Side-chain changes in a nanobody directed at a NifU family protein

The target is a NifU family protein from Fusobacterium necrophorum.

Target sequence: MEKIQEYISTKIEPSLRDHGGSLEIVSYDKVKQELQLRLLGQCCSCPHSIDTVENFIKKGLQENFPMLRCISVTTGVSNELLEIAKRMLRREE

Starting nanobody sequence: EVQLVESGGGLVQAGGFLRLSCELRGSDVSKYVTAWFRQAPGKEREFVAGMSRGTSYSEFVKGRFTISRDNAKSTVYLQMSSLKPEDTAIYFCARTSGLVRARQEEFYDYWGRGTQVTVSS

All structures and binding outcomes here are computed predictions, untested by experiment.

The first design applies R53L+F107R to the starting nanobody, with residues numbered sequentially along each chain. Arg53 in CDR2 and Phe107 in CDR3 have no assignable contacts, because the starting binder cannot be placed reliably on the target. Relative to this parent, meaning the best design so far, predicted binding deteriorates. The variant cannot be placed either, so contacts offer no explanation.

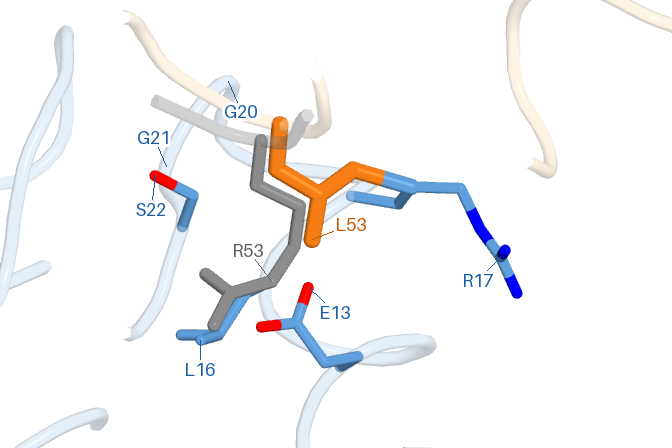
R53L near target Arg17, Gly20 and Gly21, with the old binder laid onto the new pose, the old side chain gray, the new one orange and target residues blue. Each close-up shows one of several predicted models, with close polar atoms joined by dashes; the discussion ignores those that don't recur across predictions.

The next design, R53N+S56Y+F107Y, alters the same positions and CDR2 residue Ser56, whose partners are also unknown. With these changes, the target is expected to find the nanobody a looser partner. No dependable pose emerges, and the parent stays.

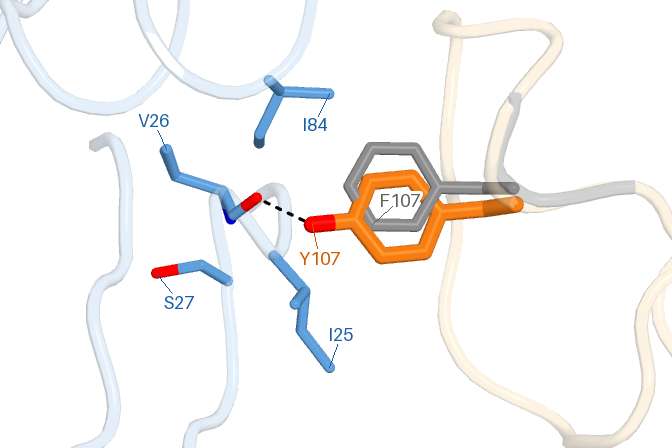
F107Y near target Ile25, Val26 and Ser27, with the old binder laid onto the new pose.

S56R+R101W adds a positive charge to CDR2 and removes one from CDR3, again at residues without defined contacts. In the predictions, the pair appears to compromise binding. Its placement remains too uncertain to suggest a cause.

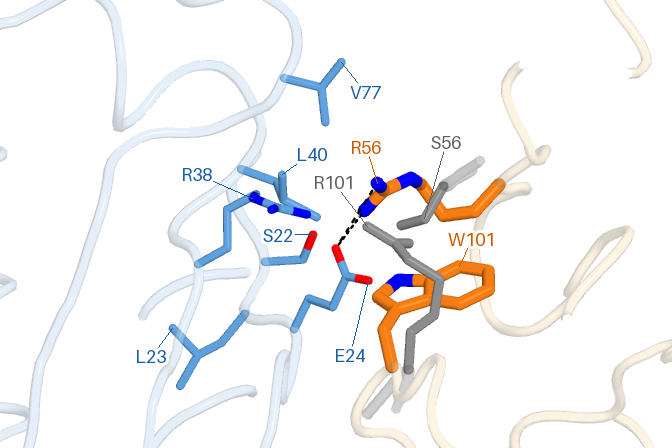
S56R and R101W with target Ser22, Glu24, Arg38 and Leu40.

R53Y+G54L replaces adjacent CDR2 residues of the still unplaced parent with an aromatic and an aliphatic side chain. As a result, predicted affinity increases, and this design becomes the parent. The binder now adopts a credible pose, in which Tyr53 lies against target Arg17, Gly20 and Gly21 and hydrogen bonds to the backbone of both glycines, while Leu54 meets target Ser22 and Leu40. Glycines leave the backbone exposed, which probably suits a flat ring bearing a hydroxyl, and Leu40 offers a nonpolar partner. Either change could be responsible.

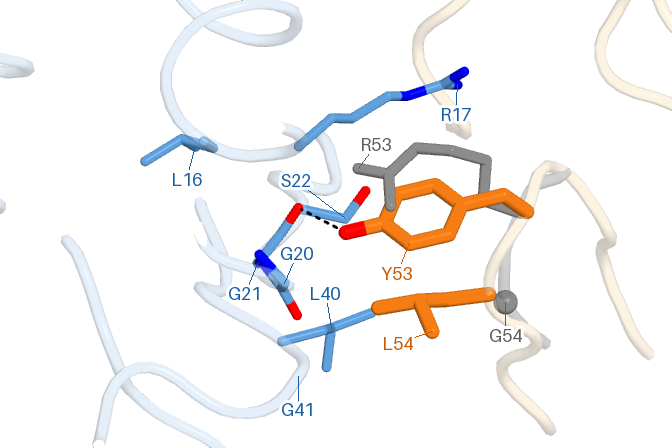
R53Y and G54L with target Arg17, Gly20, Gly21, Ser22 and Leu40.

T96S+G98Y alters CDR3, where Thr96 grazes target Gln5 and Gly98 grazes target Ser9. The variant has higher computed affinity than the parent and replaces it. Ser96 remains marginal, but Tyr98 rests on Gln5 and Glu6 of a target helix. Binder Val100 also reaches Gln5, and binder Tyr53 and Arg101 engage target Ser22, although the Leu99 backbone loses its hydrogen bond to target Ser9. Covering more of the helix plausibly helps, but the tyrosine is not tested alone.

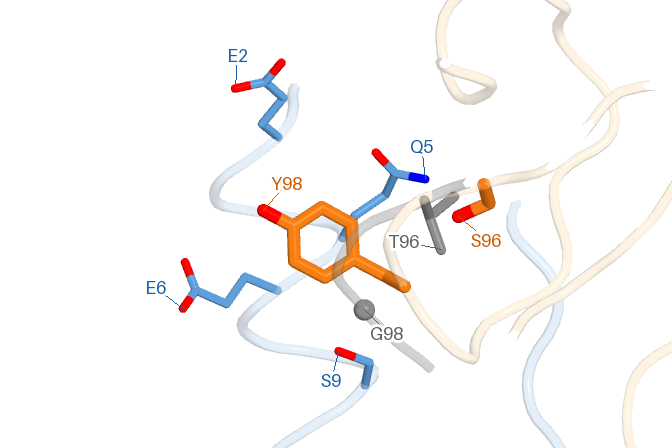
T96S and G98Y with target Glu2, Gln5, Glu6 and Ser9.

S97N+R101I also falls in CDR3. Ser97 has no lasting target contact, whereas Arg101 forms a salt bridge with target Glu24, a hydrogen bond with Ser22 and a backbone pairing with Ile25. Relative to the parent, modelled binding improves, and both changes are carried forward. Asn97 stays out of contact. Ile101 gives up the polar side-chain interactions but retains the backbone bond and the packing against Glu24. That salt bridge seems dispensable, and a beta-branched residue may favor the extended shape needed to pair with a target strand.

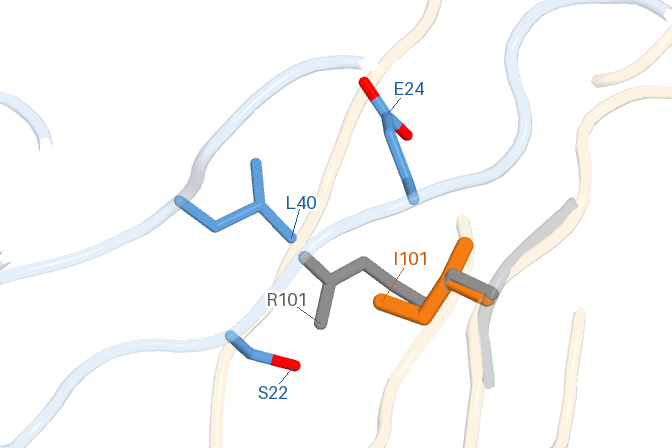
R101I with target Ser22, Glu24 and Leu40.

A102S+R103K+F107L lies further along CDR3. Ala102 brushes target Ile25, Arg103 lies along Glu24 and Val26 with a salt bridge to the former, and Phe107 sits among target Met1, Gln5, Ile25 and Tyr28. Built into the binder, these changes are predicted to make it a much looser partner. Ser102 and Lys103 reproduce the old contacts, but Leu107 no longer reaches Tyr28. Binder Ser96 also loses a hydrogen bond to Gln5, and binder Glu106 leaves Met1. Leucine may underfill the space between helix and strand, though the other changes could share the blame.

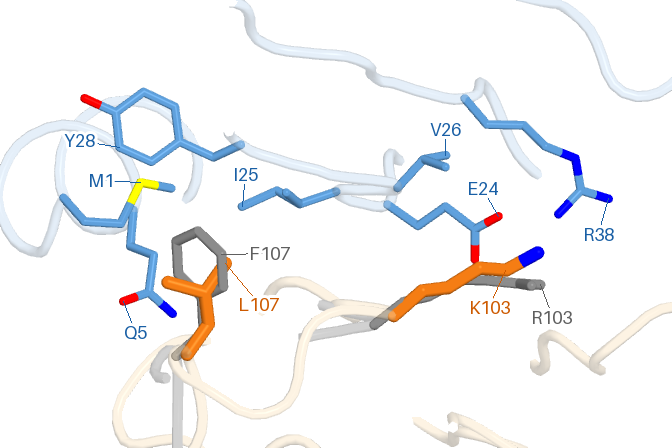
R103K and F107L with target Met1, Gln5, Glu24, Ile25 and Tyr28.

Y53N+Y98R exchanges two binder tyrosines. Tyr53 contacts target Arg17 and bonds to the Gly21 backbone, while Tyr98 covers target Gln5, Glu6 and Ser9. The exchange appears to weaken predicted binding. Asn53 hydrogen bonds to Arg17 instead of Gly21, and Arg98 keeps the helix contacts while adding a salt bridge to Glu6. The new polar interactions seemingly fail to repay the loss of one or both rings.

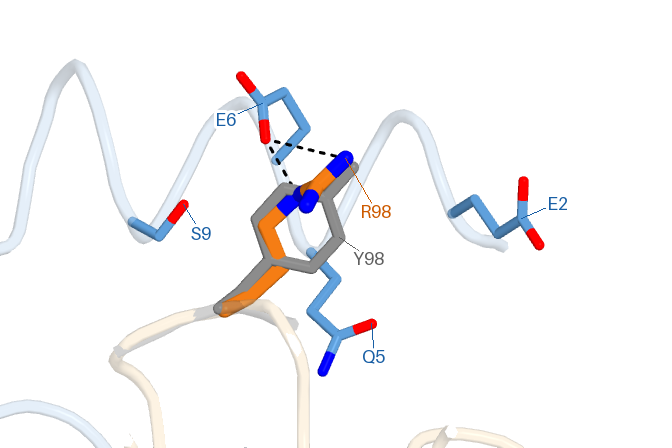
Y98R with target Glu2, Gln5, Glu6 and Ser9.

Y53S+L54I changes Tyr53, with its contacts to target Arg17 and Gly21, and Leu54, which touches target Gly21 and Leu40. In consequence, computed affinity decreases. Ser53 hardly reaches Arg17, and Ile54 retains only Leu40. Neither now engages Gly21, suggesting that side-chain reach and shape matter on this patch.

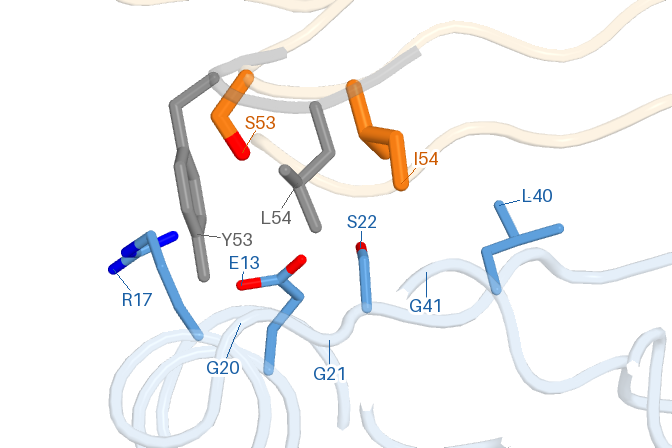
Y53S and L54I with target Arg17, Gly20, Gly21 and Leu40.

In V33A+L99R+D109N, Val33 of CDR1 and Asp109 of CDR3 start without persistent contacts, and Leu99 only skims target Ser9, Glu13 and Arg17. The variant exceeds the parent in predicted affinity and takes its place. Arg99 lies against Arg17 despite their like charges, and binder Val100 gains Glu13, while Tyr53 loses its bond to target Gly21. Ala33 and Asn109 remain off the interface. Added packing may outweigh the repulsion, or the other changes may act indirectly; the contacts do not settle this.

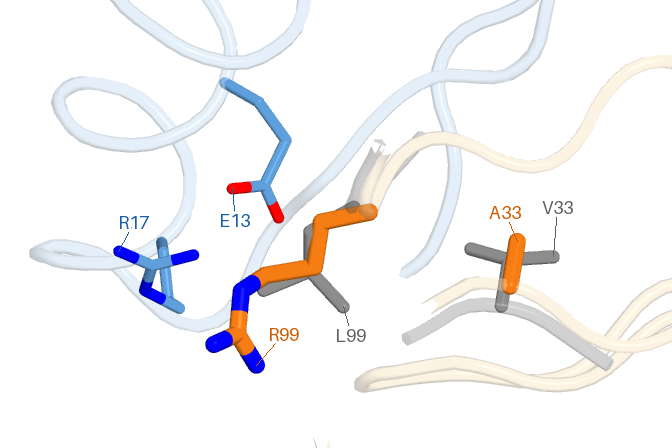
L99R and V33A with target Glu13 and Arg17.

Y53I+Q104Y involves Tyr53, now resting on target Arg17 and Gly20, and CDR3 residue Gln104, which contacts target Ser27 and hydrogen bonds to the Tyr28 backbone. Against the parent, predicted binding deteriorates sharply. Ile53 keeps only Arg17, and Tyr104 makes glancing contact with target Val26 and Tyr28 without the hydrogen bond. Weakening two separate parts of the interface may explain the size of the loss.

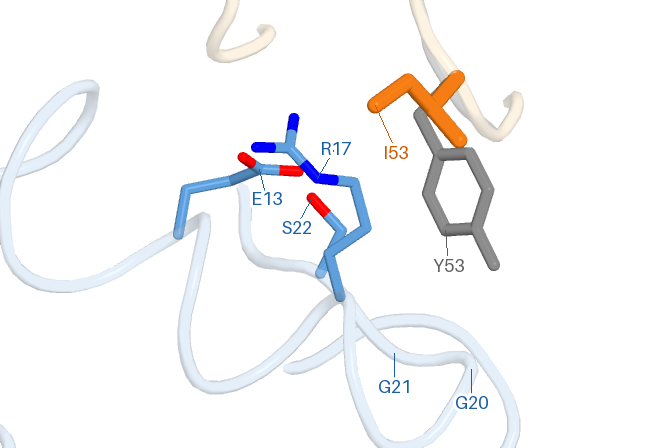
Y53I with target Arg17, Gly20 and Gly21.

L54R+Y98P replaces Leu54, which meets target Gly21, Ser22 and Leu40, and Tyr98, which now spans target Glu2, Gln5, Glu6 and Ser9 and hydrogen bonds to Glu2. The target is expected to hold this version more loosely. Arg54 retains Ser22 and Leu40 and bonds to the target Gly20 backbone, but Pro98 loses Glu2 and Ser9, and neighboring contacts rearrange. Reduced coverage of the helix is a likely cost, perhaps compounded by proline constraining the loop.

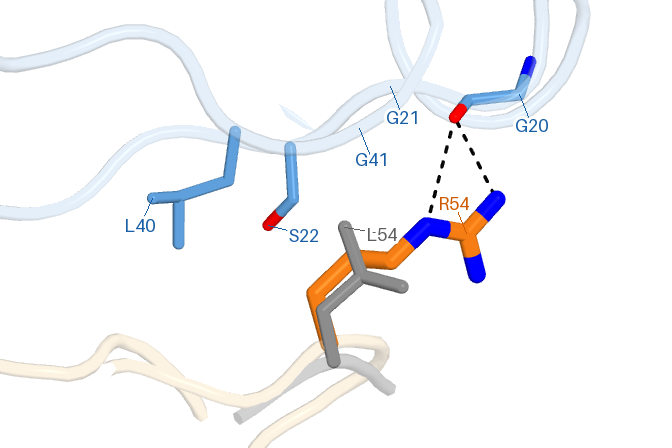
L54R with target Gly20, Gly21, Ser22 and Leu40.

Y98P+R99L+A102P alters the helix-covering Tyr98, Arg99 beside target Arg17, and Ala102 at the edge of target Ile25. By prediction, the combination appears to compromise binding severely. Pro98 holds only target Gln5, while Leu99 and Pro102 make faint contact. Binder Ile101 loses its packing on target Glu24, and the Phe107 backbone loses its bond to Gln5, suggesting that two prolines distort CDR3 more widely.

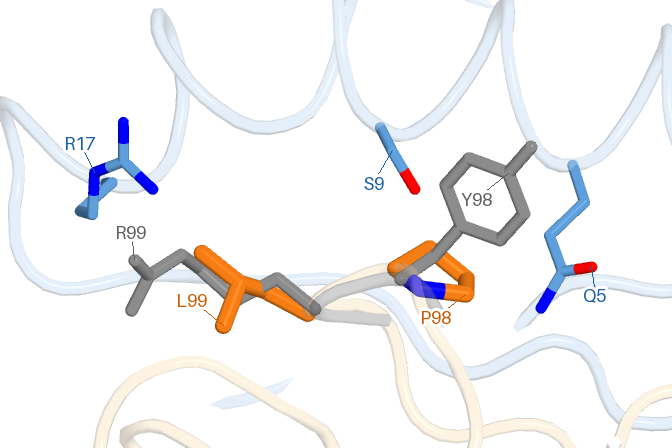
Y98P and R99L with target Gln5, Ser9 and Arg17, the old binder laid onto the new pose.

V100Y+I101Y+A102V enlarges three consecutive CDR3 residues. Val100 nestles among target Ile8, Ser9, Glu13, Leu23 and Ile25, Ile101 pairs with the Ile25 backbone, and Ala102 is peripheral. As a result of these changes, predicted affinity falls steeply. The binder no longer has a reliable pose, so new contacts cannot be read. One possibility is that the hollow occupied by valine cannot accept a tyrosine.

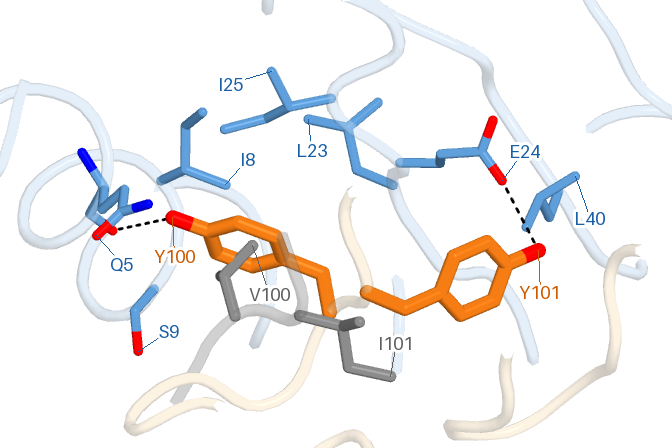
V100Y and I101Y with target Ile8, Ser9, Leu23, Glu24 and Ile25.

Y53Q+S56D returns to CDR2, where Tyr53 covers target Arg17 and Gly20 and Ser56 hydrogen bonds to target Glu24. The variant has lower modelled affinity than the parent. Gln53 loses Gly20, and binder Leu54 loses target Ser22. Asp56 gains a salt bridge with target Arg38 and contact with Leu40, but places its negative charge beside Glu24. This repulsion and the lost packing may together outweigh the gains.

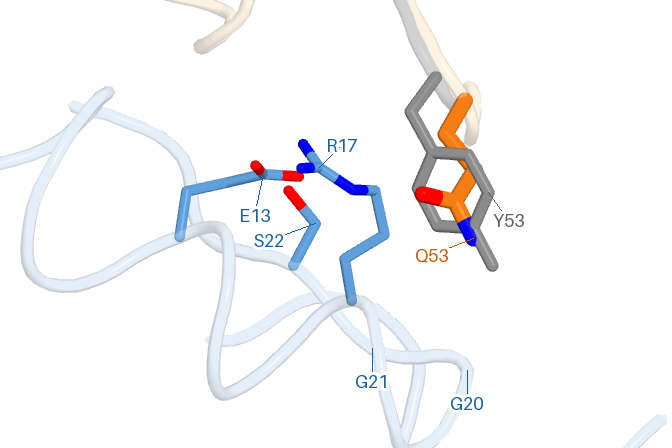
Y53Q with target Arg17, Gly20, Gly21 and Ser22.

S56K+R103W+F107Y changes Ser56 and Arg103, both polar partners of target Glu24, and adds a hydroxyl to Phe107 where it meets target Met1, Gln5, Ile25 and Tyr28. So altered, the nanobody is predicted to be a far looser partner. It cannot be positioned with confidence, leaving the cause uncertain, although loss of the Arg103 salt bridge and crowding by larger side chains are both plausible.

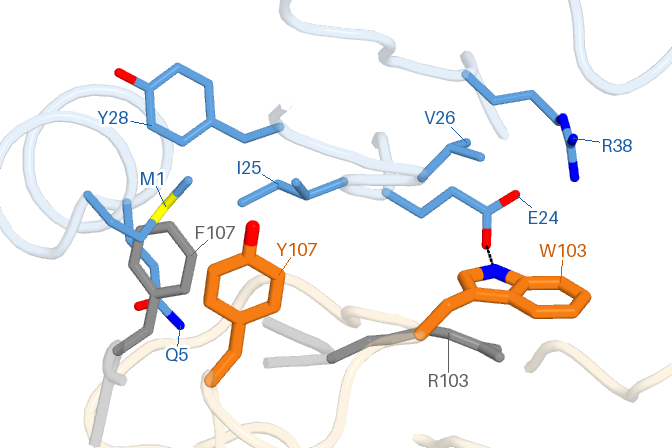
R103W and F107Y with target Met1, Gln5, Glu24, Val26 and Tyr28.

Y98K+R99L replaces Tyr98 on the target helix and Arg99 against target Arg17. The pair appears to reduce computed binding. Lys98 forms a salt bridge with target Glu6 but misses Glu2, Leu99 scarcely meets the target, and binder Tyr53 slips off target Gly20. As with arginine at position 98, a complementary charge seems insufficient to offset what the paired changes remove.

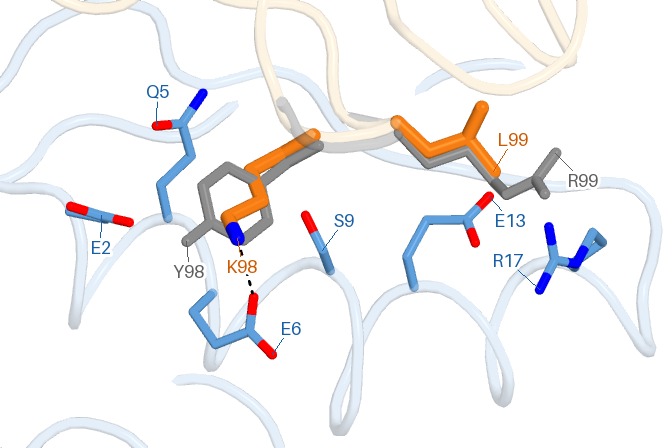
Y98K and R99L with target Glu2, Gln5, Glu6, Ser9 and Arg17.

The best design overall is therefore the parent established by V33A+L99R+D109N. It carries V33A+R53Y+G54L+T96S+S97N+G98Y+L99R+R101I+D109N and is predicted to bind far better than the starting nanobody, with a confidently modelled interface.

Final sequence: EVQLVESGGGLVQAGGFLRLSCELRGSDVSKYATAWFRQAPGKEREFVAGMSYLTSYSEFVKGRFTISRDNAKSTVYLQMSSLKPEDTAIYFCARSNYRVIARQEEFYNYWGRGTQVTVSS

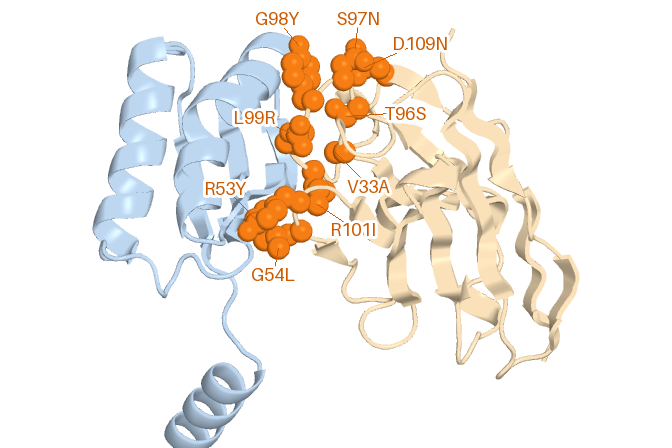
The final complex, with the target pale blue, the binder pale orange and the side chains that differ from the start as orange spheres.

The predictions favor a binder whose CDR3 covers the target's first helix and runs along the adjacent strand. At binder position 100 they favor a compact nonpolar residue, valine, between these elements, followed by isoleucine at 101 and arginine at 103. Both pair with the backbone of target Ile25, and the arginine also bridges to Glu24. Binder Gln104 supplies a hydrogen bond to the target Tyr28 backbone, and Phe107 supplies a ring large enough to span target Met1 to Tyr28. Tyrosine is favored at 98 across the helix, and arginine at 99 is accepted beside target Arg17. In CDR2, the preferred set is tyrosine at 53 against target Arg17 and Gly20, leucine at 54 against Leu40, and a small, neutral hydrogen-bond donor at 56 facing Glu24.

Because every design combines changes, these individual preferences remain inferences. The predictions disfavor designs that give up the tyrosines at 53 or 98, even for a new hydrogen bond or salt bridge, or that replace Phe107. They likewise argue against a charge at 56, prolines at 98 or 102, and bulky aromatic residues at 100, 101, 103 or 104.